Changing a nanobody against the ribosome assembly RNA-binding protein YhbY

The target, YhbY from Eubacteriales: MINGKQRAMLRKMGNRLDPTIQIGKGGINENVINEARRELFDKELVKISVLRNVPESTKQISDEIARQTGAEVVQVIGRKFVLYKRNEEEPIIML

The starting nanobody, numbered sequentially along its chain: DVQLQASGGGSVQAGGSLRLSCVASQNISSFYFMGWYRQVPGSQRERVALIVAGEIWYAGSVEGRFTISRDNAKNSIYLQMNNLKPEDSAVYYCRAHDSRSYWGQGTQVTVSS

All structures and outcomes here are computed predictions, and none has been measured in an experiment.

What happens when the binder changes from V to W at position 52, in CDR2? Predicted affinity decreases sharply, and the starting design stays ahead. V52 only grazes the target's M13, I92 and I93, and with W the binder cannot be placed reliably. The space may be too small for a double ring.

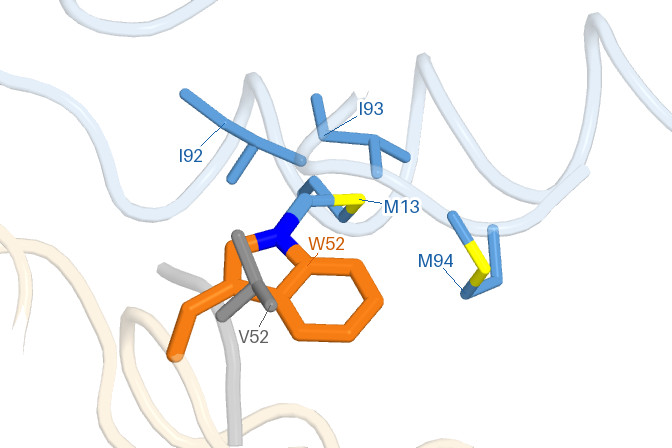
V to W at position 52, near target M13, I92, I93 and M94, with the old side chain gray, the new one orange and target residues blue. Each close-up shows one of several predicted models, with close polar atoms joined by dashes; the text counts only contacts that most of the models share.

How does R to N at position 95, in CDR3, fare? It scores below the starting design. R95 forms a salt bridge with the target's E90, which the shorter, neutral N cannot reproduce. That loss may explain the result, though the variant's binding position is uncertain.

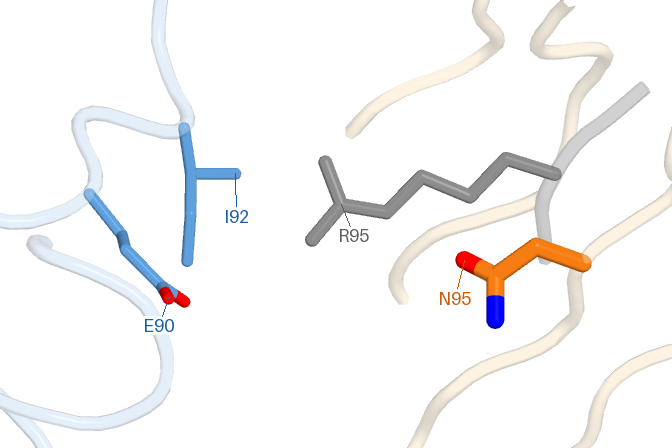
R to N at position 95, with target E90 and I92.

What is the effect of G to A at position 54, in CDR2? The change is predicted to be damaging. G54 lightly brushes the target's R16, and the variant yields no dependable complex. Glycine allows backbone shapes that other residues resist, and this loop may need one.

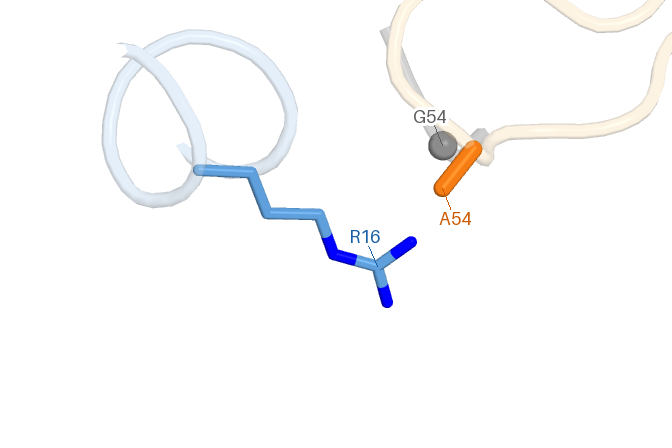
G to A at position 54, with target R16.

What follows from Y to N at position 32, in CDR1? This design is predicted to bind much more weakly. Y32 rests against the target's L17, K43 and I92 and hydrogen bonds to the backbone of K43. N can form hydrogen bonds but probably lacks the reach and broad nonpolar surface needed here, and its contacts cannot be established.

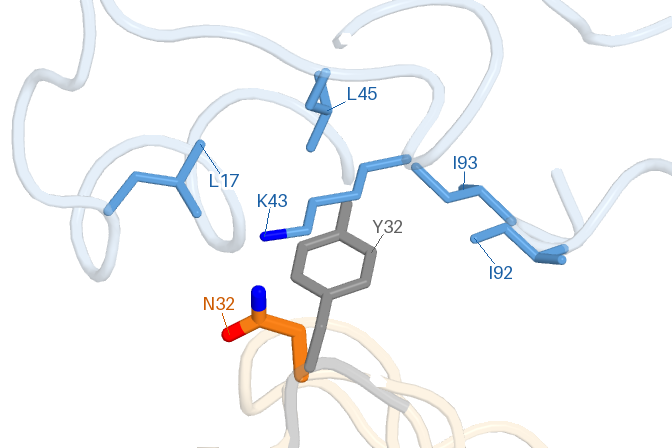
Y to N at position 32, laid onto the earlier design's pose, with target L17, K43 and I92.

How does Y to Q at position 32 compare? It scores far below the starting design, with no trustworthy binding arrangement. Q is longer than N, but a flexible amide seems a poor substitute for a ring lying against the target's L17 and I92.

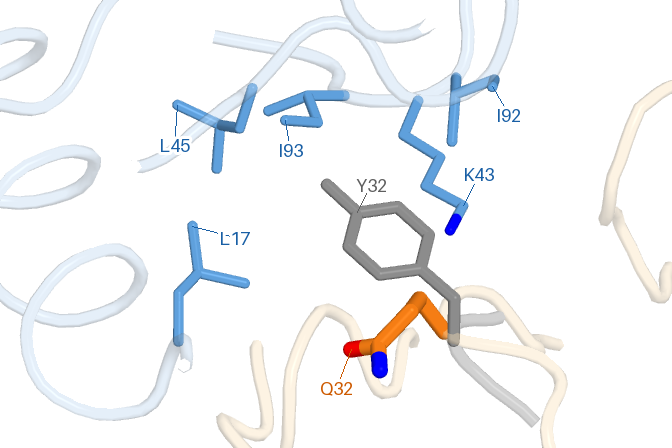
Y to Q at position 32, with target L17, K43 and I92.

What does E to D at position 55, in CDR2, do? Predicted affinity decreases. E55 lies along the target's K12 and M13 and forms salt bridges with K12 and R16, all in a helix. D keeps the charge but is one carbon shorter, so reach probably matters, although the variant's placement is too uncertain to confirm this.

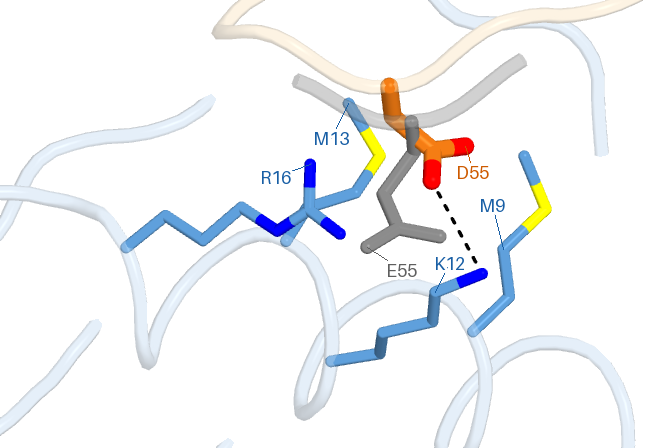
E to D at position 55, with target K12, M13 and R16.

What is the outcome of Y to R at position 32? The change is predicted to be very damaging, and no reliable complex emerges. R is long, but it replaces the aromatic ring with a positive charge where Y32 meets the target's K43 and the nonpolar L17 and I92, a likely mismatch.

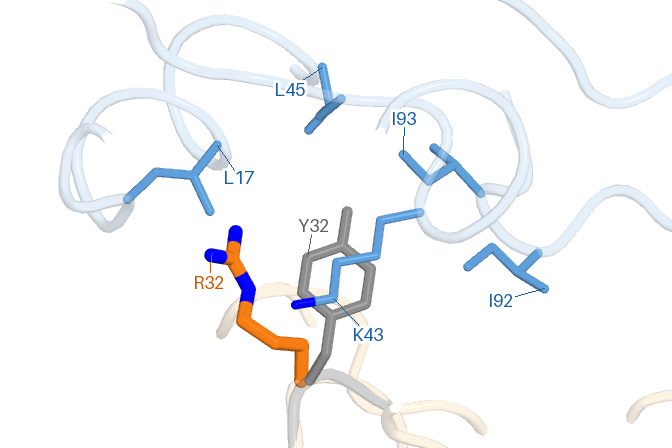
Y to R at position 32, laid onto the earlier design's pose, with target L17, K43 and I92.

And Y to I at position 32? Predicted affinity decreases steeply, and the binder's position is unresolved. I is nonpolar, but it has neither a flat ring nor a side-chain group able to hydrogen bond to the backbone of the target's K43. Together with N, Q and R, it suggests that this site needs tyrosine's combination of shape and chemistry.

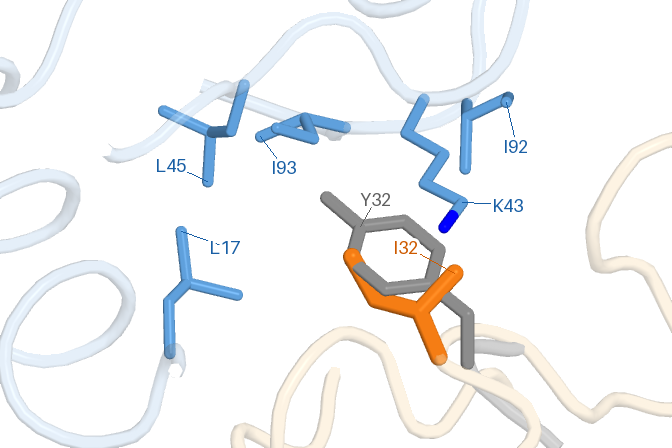
Y to I at position 32, with target L17, K43 and I92.

How does the binder respond to A to P at position 53, in CDR2? It is predicted to bind far more weakly. A53 sits against the target's M13, while the proline variant has no well-supported fit. Proline restricts the backbone and removes its amide hydrogen, which may distort the loop.

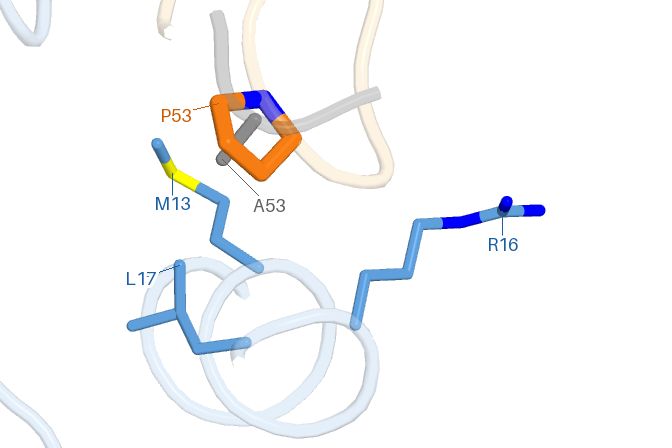
A to P at position 53, with target M13, R16 and L17.

What comes of G to Y at position 54? The design scores below the starting one. A ring could in principle stack with the target's R16, which G54 just reaches, but no dependable structure shows this. Since both a small and a large side chain lose ground, glycine's backbone freedom is a plausible explanation.

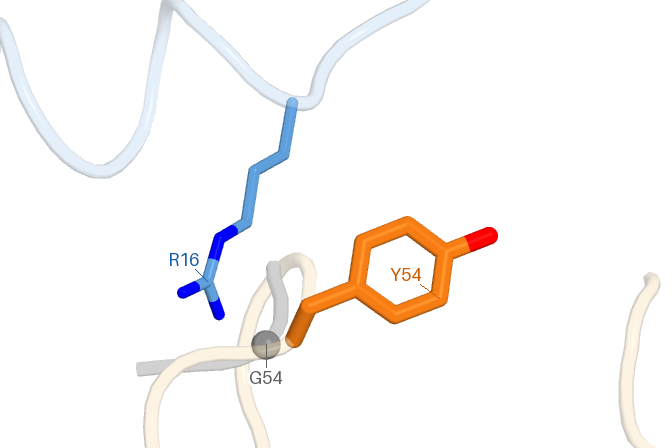
G to Y at position 54, with target R16.

What happens with D to N at position 98, in CDR3? The change is predicted to be advantageous, and this becomes the best design so far. D98 forms a salt bridge with the target's K43, whereas N98 only skims that residue, so the contacts do not explain the gain. One possibility is that removing a negative charge helps near the target's acidic D42.

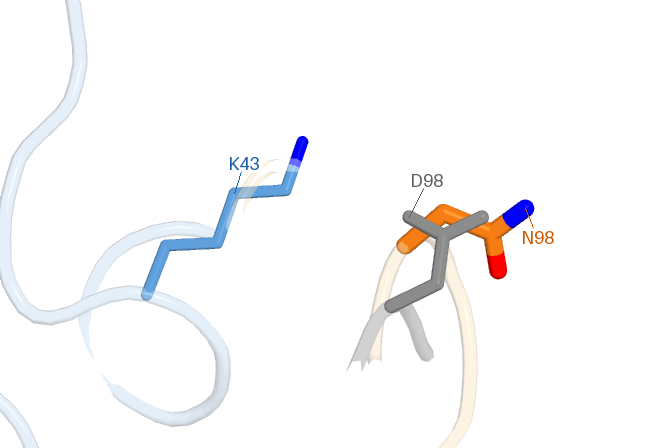
D to N at position 98, with target K43.

With N98 carried forward, how does V to F at position 52 fare? It scores far below the best design so far. The light contact of V52 with the target's M13, I92 and I93 gives way to an uncertain complex. As with W, an aromatic ring is probably too bulky.

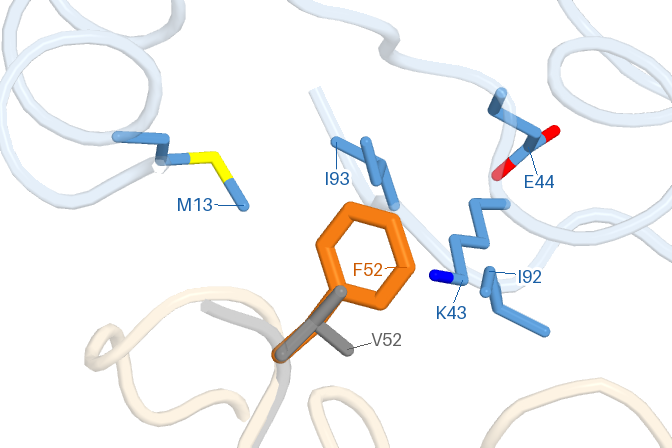
V to F at position 52, laid onto the earlier design's pose, with target M13, I92 and I93.

What is the effect of F to M at position 33, in CDR1? Predicted affinity increases greatly, and M33 joins N98 in the best design so far. Both F and M press against the target's I92. Around them the contacts shift, with the binder's H97 now meeting I92 and its Y32 losing that contact. Flexible methionine may let the loops settle better than a rigid ring does, though this small rearrangement does not clearly account for so large a gain.

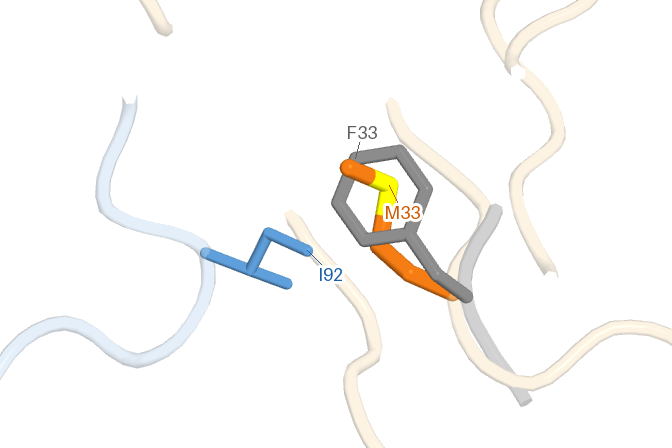
F to M at position 33, with target I92.

What does S to Y at position 99, in CDR3, do? The change is predicted to be tolerated, scoring about level with the best design so far, and is not carried forward. S99 makes only glancing contact with the target's D42. Y99 lies against the target's E39, D42 and K43 and hydrogen bonds to E39 and K43. These additions bring no clear benefit, perhaps because such charged groups are already well satisfied by water.

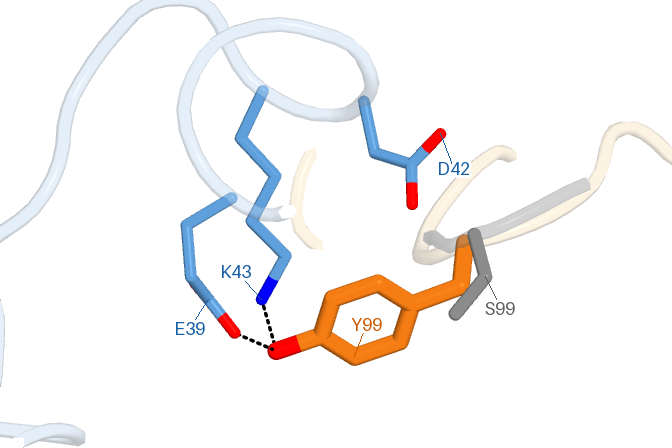
S to Y at position 99, with target E39, D42 and K43.

How does V to L at position 52 compare? This design is predicted to bind much more weakly than the best design so far. V52 by now nestles against the target's M13 and I92, and L52 keeps these and adds I93. The binder's E55 also gains close contact with the target's R16, but its Y32 loses target L17 and its A53 loses target M13. The larger side chain seems to push its neighbors out of place, in keeping with the results for W and F.

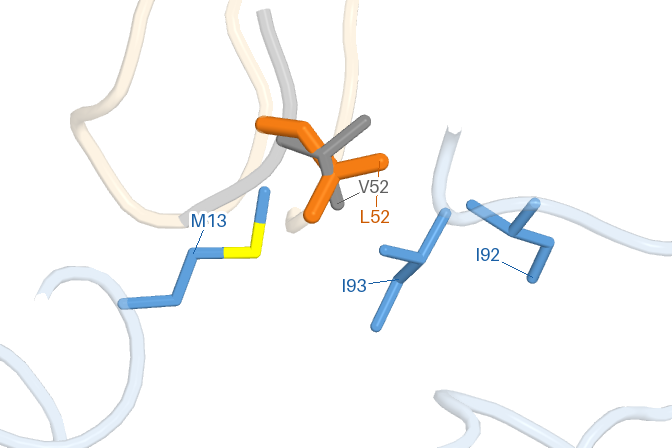
V to L at position 52, with target M13, I92 and I93.

What follows from A to V at position 53? The change is predicted to be advantageous and is kept in the best design so far. Where A53 meets only the target's M13, V53 fits against M13, R16 and L17, and its backbone hydrogen bonds to R16. The binder's Y32 regains the target's I92, while its V52 loses that contact. Valine probably fills spare room at the end of the target's helix without the backbone limits of proline.

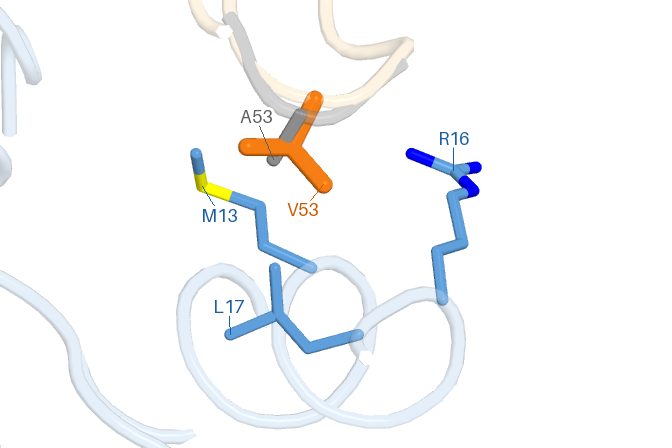
A to V at position 53, with target M13, R16 and L17.

The best design overall combines F to M at position 33, A to V at position 53 and D to N at position 98. It scores far above the starting design, and its interface is predicted with confidence.

Its sequence: DVQLQASGGGSVQAGGSLRLSCVASQNISSFYMMGWYRQVPGSQRERVALIVVGEIWYAGSVEGRFTISRDNAKNSIYLQMNNLKPEDSAVYYCRAHNSRSYWGQGTQVTVSS

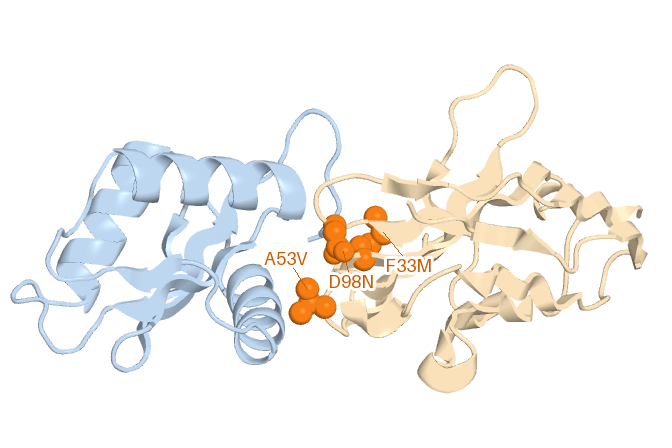
The whole final complex, with the target pale blue, the binder pale orange and the side chains that differ from the start as orange spheres.

What, then, does this target want from a binder? The predictions favor a close nonpolar fit against its M13, L17 and I92. On the binder, that means tyrosine at 32, which also hydrogen bonds to the backbone of target K43, flexible methionine at 33, and compact valines at 52 and 53. They also favor long charged side chains, with binder E55 reaching target K12 and R16, and binder R95 pairing with target E90. Glycine is preferred at 54, and neutral asparagine over aspartate at 98.

Other binder residues support the modelled interface, although no change probes them. R47, L50 and W57 lie against target M94, and R47 and H97 hydrogen bond to the backbones of target P91 and D42, respectively.

The predictions argue against replacing the binder's Y32 with a nonaromatic residue, enlarging position 52, placing proline at 53, adding a side chain at 54, or shortening those at 55 and 95. Added contacts alone are a poor guide, since tyrosine at 99 gains them with no clear predicted benefit, while asparagine at 98 gives up a salt bridge and scores above aspartate.